Student: The target is the bacterial endolytic peptidoglycan transglycosylase RlpA: MRSQTNFRFSLRSWSVLLPLFVAACAGPQTHHYSHNSHTARTPATNRPYNVGGVTYFPKDDPSYNEVGYASWYGDDFAGHPTAIGEKFSPNAISAAHKTLPLPCYVEVTNLETGRRLVVRVNDRGPFVQGRIIDLSRGAARALGIEKKGTARVRVKRL

The starting minibinder is: QTAEEEIADLIKQAKPVLKSIAKILNSDDDDDDDAELDRQNLMYQGKYLMMLGRELRRVLERAQ

Computed backbone of the complex, before any changes:
Amino acid sequence: MRSQTNFRFSLRSWSVLLPLFVAACAGPQTHHYSHNSHTARTPATNRPYNVGGVTYFPKDDPSYNEVGYASWYGDDFAGHPTAIGEKFSPNAISAAHKTLPLPCYVEVTNLETGRRLVVRVNDRGPFVQGRIIDLSRGAARALGIEKKGTARVRVKRL
Amino acid sequence: QTAEEEIADLIKQAKPVLKSIAKILNSDDDDDDDAELDRQNLMYQGKYLMMLGRELRRVLERAQ
Repeated sequence: MRSQTNFRFSLRSWSVLLPLFVAACAGPQTHHYSHNSHTARTPATNRPYNVGGVTYFPKDDPSYNEVGYASWYGDDFAGHPTAIGEKFSPNAISAAHKTLPLPCYVEVTNLETGRRLVVRVNDRGPFVQGRIIDLSRGAARALGIEKKGTARVRVKRL
Repeated sequence: QTAEEEIADLIKQAKPVLKSIAKILNSDDDDDDDAELDRQNLMYQGKYLMMLGRELRRVLERAQ
């Protein structure tokens, strides 16, 4: 797009003195603002992206309501930033989704047990084939999915 | 589906991920916007490989 008119967009709060692990490394402080350090950026998490040769198109979908398989991820990712820069905590109630806007809230229903949970979507994935959502360990535990590893769920945008 | 078939499927999924990593790392893109997107895309590829590795271990453990 030729117009470089995004001056109204808010700035990322990359506090340069921010603690080390937030990956708020001052290095790139690269912003999606197209040549302007003083313009706000559209987060990369809401732009089209490619993983494993597949392109995904994030889209606001207020009526999203889909059935599929959930899995979960845990300690291997503890302390690492999610796609929106939040520190992943395995015990939090959070999830990853390929295309819903980040962040958002969904209701996840374990269709095998009827358990339901509202989960904050703050990450991208799953990219392993055959899954529609990856849960934190805490969310998987609350839904009765942790031991089984996967389960059929309904994911409904709130 | 057999363990051998599951392992083959996981390898099939990993190959395009490795190609994507190589493509991003070989890009000459100097645009700040593209650099940030490239870094995030690399993190997504890495997450995918970690999850594929986890699935592979699971398959191998069940095959015993």

Tutor: All structures and binding effects here are computed, not measured.

Student: What happens to the binder with p.Asp32Gln and p.Gln45Lys?

Tutor: Asp32, in the loop, has no lasting contact. Gln45, on helix 2, rests against target Val51 and hydrogen-bonds to the backbone of Asn50 and Gly52. The design ranks worse, and no reliable pose emerges. A long, charged lysine may fit poorly against that stretch of the target, though the mutations cannot be separated.

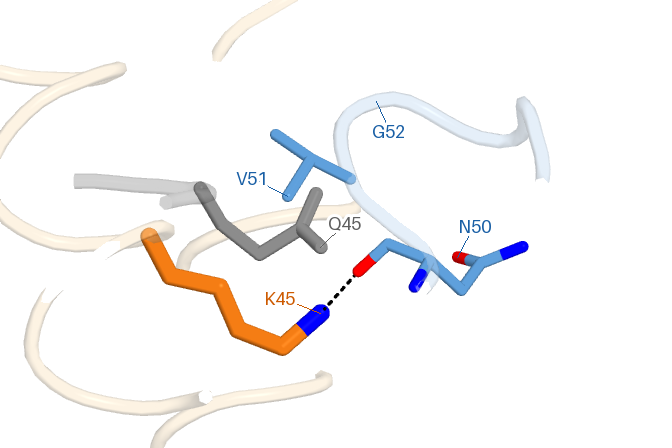
Binder p.Gln45Lys near target Asn50, Val51 and Gly52, with the old side chain gray, the new one orange and target residues blue. Only one of the repeated predictions is pictured each time, with dashes for its possible hydrogen bonds; a bond that most other predictions lack is treated as absent in the text.

Student: What about p.Pro16Asp and p.Tyr48Val?

Tutor: Pro16, on helix 1, touches target Gly52. Binder Tyr48 lies against target Val51, Phe127 and Val128 and bonds to the Phe127 backbone. This pair is computed to be unfavorable, with an uncertain pose. Aspartate may be costly to bury, and valine, branched near the backbone, suits helices poorly.

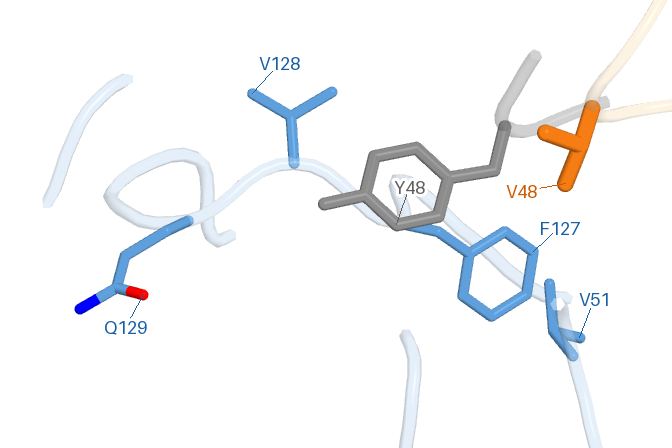
Binder p.Tyr48Val beside target Val51, Phe127 and Val128.

Student: And p.Tyr44Asp with p.Met51Gln?

Tutor: Tyr44 nestles among target Tyr49, Val51, Ala83, Arg124 and Phe127, while binder Met51 meets target Tyr73 and Phe77. The design ranks lower and cannot be placed with confidence. A short, charged aspartate probably suits the largely hydrophobic surroundings of position 44 poorly.

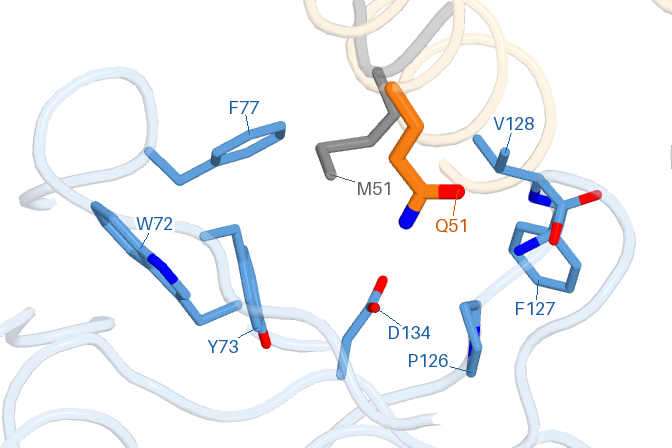
Binder p.Met51Gln, overlaid on the parent pose, near target Tyr73, Phe77 and Phe127.

Student: How do p.Asn41Thr, p.Tyr44Ser, p.Tyr48Phe and p.Leu52Ile fare?

Tutor: Both tyrosines contact target Val51 and Phe127. Binder Asn41 grazes target Tyr49 and Asn50, and binder Leu52 grazes target Val128. The set is predicted to diminish binding. Its contacts are unresolved, but serine may leave too much of the space at position 44 empty.

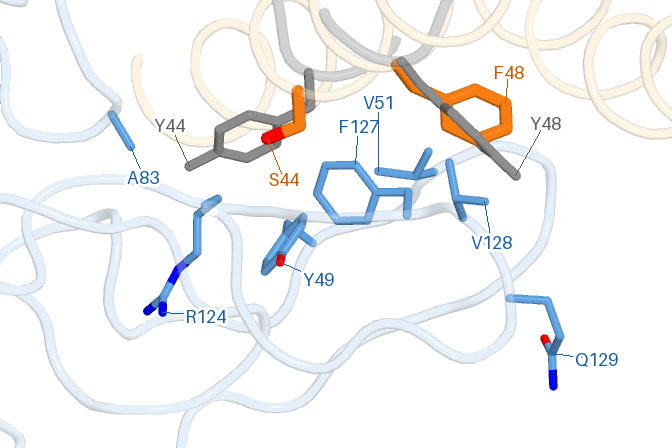
Binder p.Tyr44Ser and p.Tyr48Phe among target Tyr49, Val51, Arg124 and Phe127.

Student: What do p.Glu36Asp and p.Glu55Val do?

Tutor: Glu36 has no regular partner, while Glu55 forms a salt bridge with target Arg131. The ranking is essentially unchanged, so the starting binder remains the parent sequence. Asp36 brushes target Ala44. Binder Val55 loses the bridge, but binder Arg58 also no longer sits near the like charge of Arg131, so the effects may cancel.

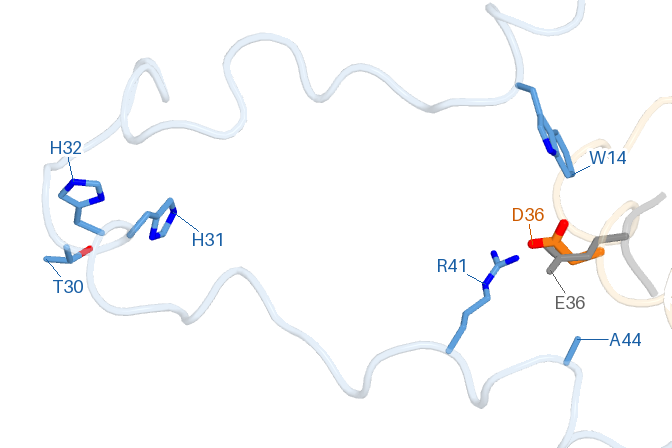
Binder p.Glu36Asp near target Arg41 and Ala44.

Student: What about p.Asp31Ser and p.Arg39Tyr?

Tutor: Neither original residue steadily touches the target. The design ranks about the same and is not kept. In a shifted pose, Tyr39 meets target Pro28 and binder Glu36 meets target Ala44, so added contacts need not improve a prediction.

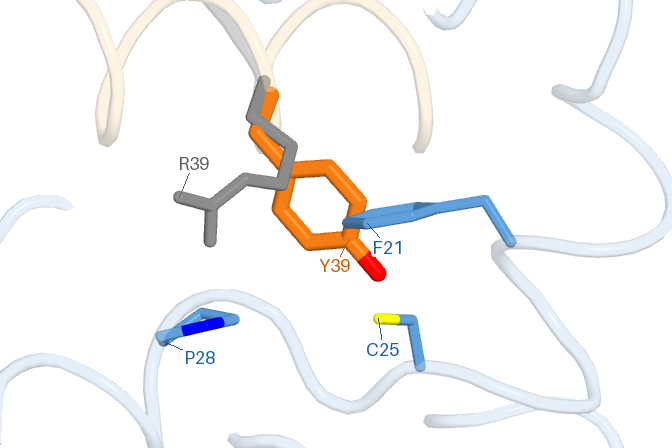
Binder p.Arg39Tyr near target Phe21, Cys25 and Pro28, with the parent overlaid on the new pose.

Student: And p.Leu52Gly with p.Arg58Ser?

Tutor: Leu52 skims target Val128, and binder Arg58 lies near the positive target Arg131. The result is computed to be unfavorable, without a dependable pose. Glycine may destabilize helix 2, outweighing any relief from charge repulsion.

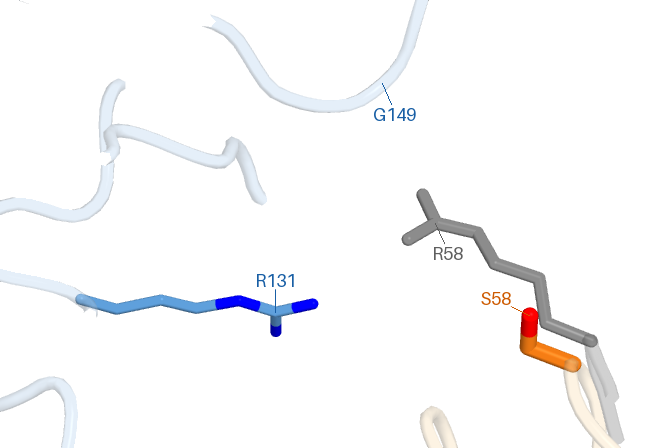
Binder p.Arg58Ser near target Arg131 and Gly149.

Student: Suppose the mutations are p.Asp33Leu, p.Lys47Gln, p.Met50Arg and p.Met51Val.

Tutor: Asp33 touches target His32, and the other three all lean on target Phe77. Binder Lys47 also makes a salt bridge to target Asp123 and bonds to the Arg124 backbone. This design ranks worse, and its placement is unclear. Losing the lysine's charge and disturbing the hydrophobic cover of Phe77 are both plausible causes.

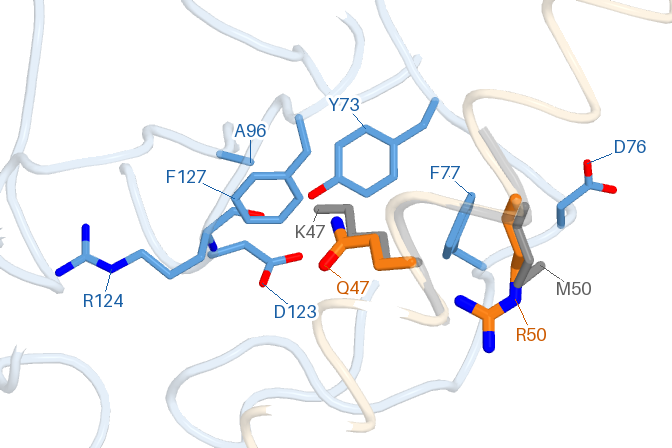
Binder p.Lys47Gln and p.Met50Arg, overlaid on the parent pose, near target Asp76, Phe77 and Asp123.

Student: What of p.Ser20Thr, p.Leu37Pro, p.Tyr44Ile and p.Arg58Glu?

Tutor: Ser20 lightly touches the target around Gly52, as Leu37 does around target Arg47. Tyr44 fills the space by target Ala83 and Phe127, and Arg58 neighbors target Arg131. Together the mutations are predicted to diminish binding. No trustworthy pose explains why, although proline could disrupt helix 2 and isoleucine may be the wrong shape for position 44.

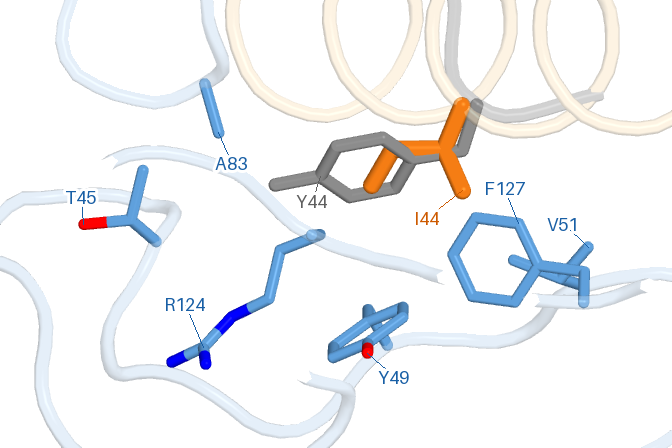
Binder p.Tyr44Ile, overlaid on the parent pose, among target Tyr49, Ala83, Arg124 and Phe127.

Student: How about p.Asp28Tyr and p.Met50Phe?

Tutor: Asp28 has no stable contact, and Met50 lies against target Asp76 and Phe77. The design ranks better and becomes the parent sequence. The pose shifts, with Phe50 keeping the same partners and Tyr28 finding none. An aromatic ring may fit more snugly against target Phe77, though the loop mutation could contribute.

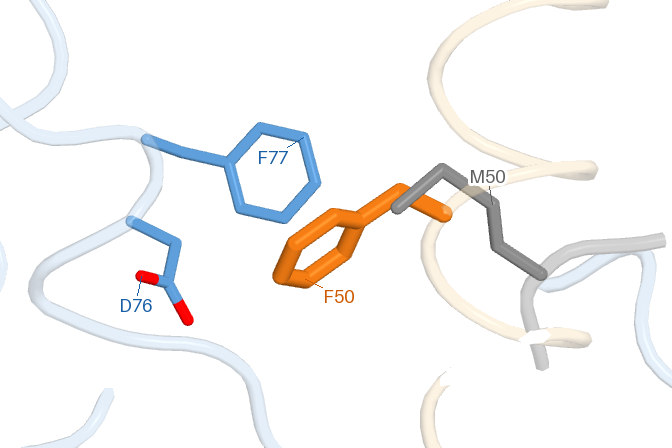
Binder p.Met50Phe beside target Asp76 and Phe77.

Student: What follows from p.Asn41Ser and p.Gln45Ser?

Tutor: Asn41 only brushes target Tyr49 and Asn50, whereas Gln45 bonds to the target backbone at Asn50 and Gly52. The pair is computed to be favorable and is carried forward. Ser41 now bonds to the Asn50 backbone, while Ser45 makes only light contact. As the pose shifts, binder Gln40 moves its backbone bond from target Ala83 to Ala44. Small side chains may let the helix settle better along this target strand.

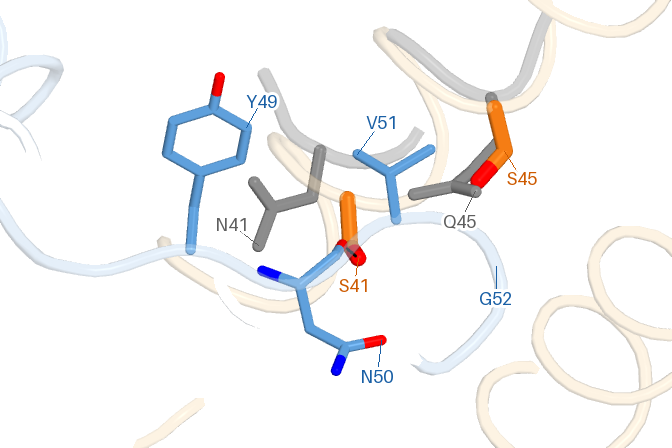
Binder p.Gln45Ser and p.Asn41Ser along target Tyr49, Asn50, Val51 and Gly52.

Student: And p.Asp31Ser, p.Asp32Gly and p.Gln40Phe?

Tutor: Only Gln40 has a steady contact, its bond to the target Ala44 backbone. The design ranks higher and becomes the parent sequence. In an adjusted pose, Phe40 sits among target Ala44, Thr45, Tyr49, Ala83 and Arg124. The loop residues still find no partner, so burying the ring is the likeliest explanation, although it is not isolated.

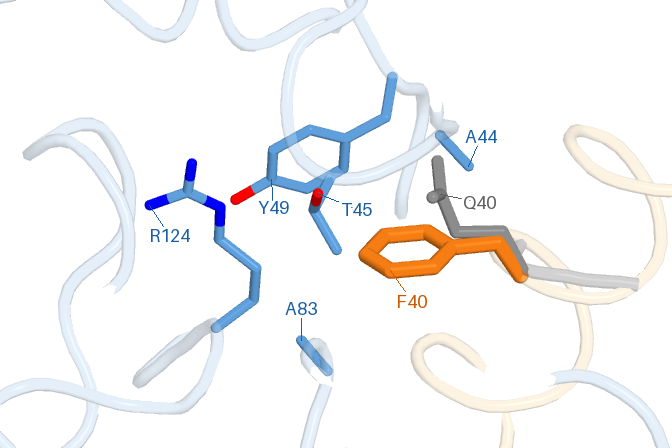
Binder p.Gln40Phe among target Ala44, Thr45, Tyr49, Ala83 and Arg124.

Student: What about p.Asp30Glu, p.Leu37Gln, p.Tyr44Met and p.Met51Glu?

Tutor: Asp30 is unengaged, Leu37 touches target Ala44 and Tyr49, and Met51 touches target Phe77. Tyr44 still fills its pocket, now hydrogen-bonding to target Asp123 and the Ala83 backbone. The combination is predicted to boost binding, and all four are kept.

The binder shifts again. Its Gln37 bonds to target Arg47 and the backbone of Ala44 and Pro48, while its Met44 fits against target Tyr49, Ala83, Arg124 and Phe127. Binder Glu51 lies along target Pro126, Phe127 and Val128, bonding to the backbone of the latter two, and binder Glu30 stays free. The new hydrogen bonds may outweigh both those the tyrosine made and the nearness of Glu51 to the negative target Asp134.

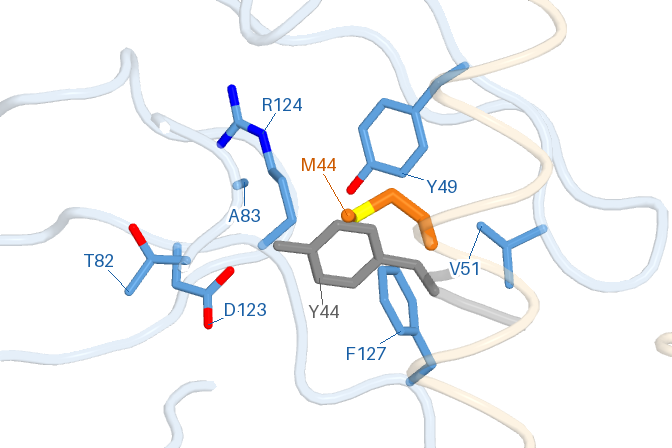
Binder p.Tyr44Met among target Tyr49, Ala83, Arg124 and Phe127.

Student: How do p.Glu36Asp, p.Gln37Arg, p.Met44Arg and p.Arg54Asn compare?

Tutor: In this parent sequence, Glu36 forms salt bridges with target Arg41 and Arg47, and binder Gln37 and Met44 hold the contacts just described. Arg54 rests on target Tyr73 and pairs with Asp134. The design ranks far worse. Asp36, Arg37 and Asn54 make only glancing contacts, though Arg44 gains a salt bridge to target Asp123. That bridge probably cannot repay the polar contacts lost along the helix.

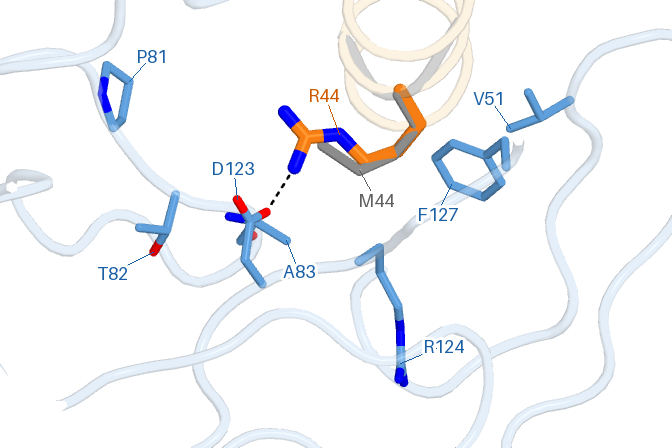
Binder p.Met44Arg near target Ala83, Asp123, Arg124 and Phe127, with the parent overlaid on the new pose.

Student: And p.Pro16Ser, p.Gln37Ile and p.Glu55Tyr?

Tutor: Pro16 skims target Gly52 and Gly53, Gln37 bonds around target Arg47, and Glu55 touches target Val128 and pairs with Arg131. This set is computed to be strongly unfavorable. The pose moves and Ile37 loses contact, while Ser16 still only skims. Tyr55 keeps target Val128 but trades the salt bridge for a hydrogen bond to target Ser71. Isoleucine cannot make glutamine's side-chain hydrogen bonds, which may explain much of the drop.

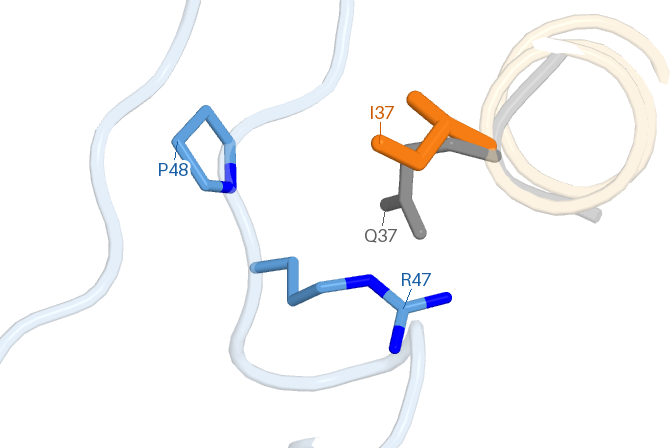
Binder p.Gln37Ile near target Arg47 and Pro48, with the parent overlaid on the new pose.

Student: What happens with p.Pro16Ala and p.Tyr48Ala?

Tutor: Pro16 makes the same light contact, while Tyr48 covers target Val51, Phe127 and Val128 and bonds to the Phe127 backbone. The design ranks higher and becomes the parent sequence. Ala16 settles on target Gly52, Ala48 touches target Phe127, and binder Met43 reaches target Ala24. Alanine favors helices, and binder Glu51 already bonds to the Phe127 backbone, perhaps making the tyrosine dispensable. The earlier designs with valine or phenylalanine at 48 lack that glutamate.

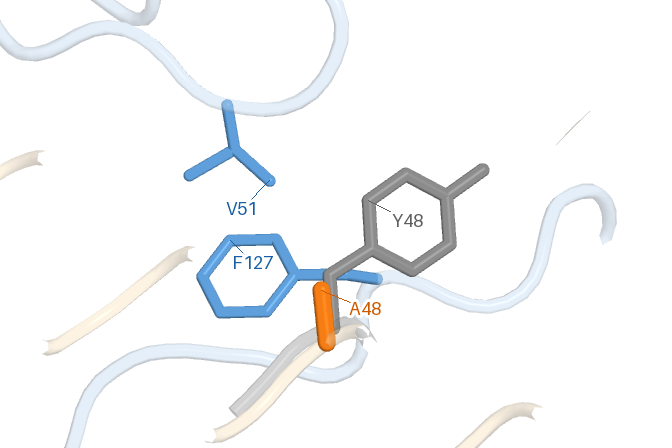
Binder p.Tyr48Ala beside target Val51 and Phe127, with the parent overlaid on the new pose.

Student: What about p.Gln37Trp, p.Met43Phe and p.Leu52Thr?

Tutor: Gln37 bonds to target Ala44, Arg47 and Pro48, Met43 touches target Ala24, and Leu52 grazes target Val128. The design ranks much lower. In a shifted pose, Trp37 leans on target Arg47 without hydrogen bonds, and binder Glu36 loses its bridge to that arginine. Phe43 finds target Val22, Pro81, Thr82 and Ala83, while binder Thr52 stays marginal. The extra packing seems a poor substitute for the polar network.

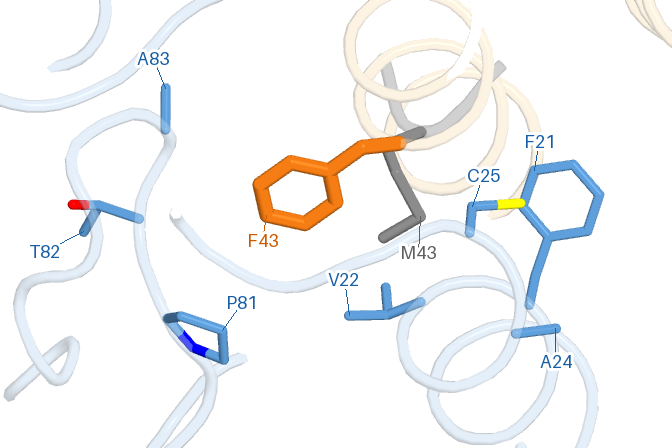
Binder p.Met43Phe near target Val22, Ala24, Pro81, Thr82 and Ala83.

Student: And p.Gln13Ser with p.Phe40Gln?

Tutor: Gln13 lies against target Gln129 and bonds to its backbone, while Phe40 contacts target Ala44, Thr45, Tyr49 and Ala83. The pair is predicted to diminish binding. The pose changes, Ser13 loses contact, and Gln40 retains only target Ala44. This fits a useful role for the ring, though either loss could be responsible.

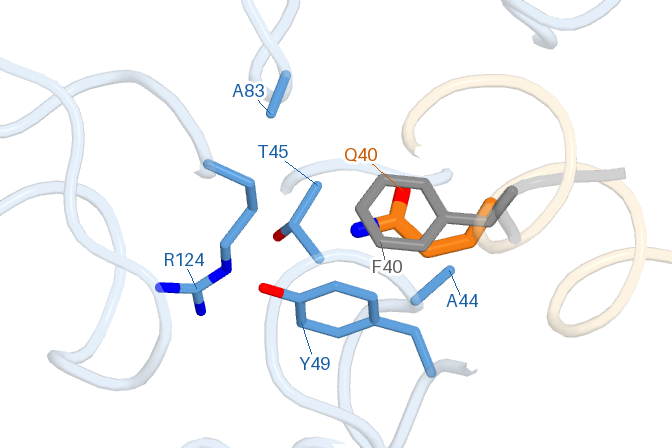
Binder p.Phe40Gln among target Ala44, Thr45, Tyr49 and Ala83.

Student: Which design ranks best overall?

Tutor: The one that adds p.Pro16Ala and p.Tyr48Ala to the mutations already kept. It ranks far better than the start, with a confidently predicted interface: QTAEEEIADLIKQAKAVLKSIAKILNSYDESGDDAEQDRFSLMMSGKALFELGRELRRVLERAQ

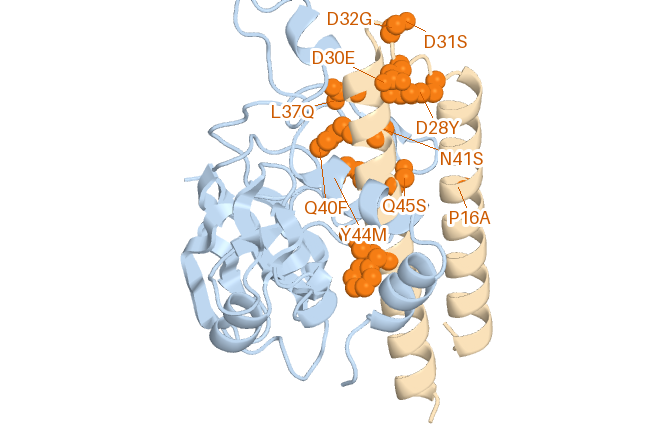
The final complex, with the target pale blue, the binder pale orange and side chains that differ from the start as orange spheres.

Student: What does this target want from a binder?

Tutor: The predictions favor an interface carried by helix 2, although grouped mutations leave individual roles inferred. Its hydrophobic contacts are Phe40 by target Tyr49 and Ala83, Met44 by target Phe127, and Phe50 on target Phe77. Binder Gln37, Ser41 and Glu51 supply hydrogen bonds to the target backbone. Complementary charges pair binder Glu36 with target Arg41 and Arg47, and binder Lys47, Arg54 and Glu55 with target Asp123, Asp134 and Arg131, respectively. Small residues suit binder positions 45 and 48 in this setting, while helix 1 offers Ala16 to target Gly52 and Gln13 to target Gln129.

The predictions disfavor designs that replace binder Gln37 with arginine or a hydrophobic residue, remove the ring at 40, put a charged, tiny or beta-branched residue at 44, or introduce proline or glycine into helix 2.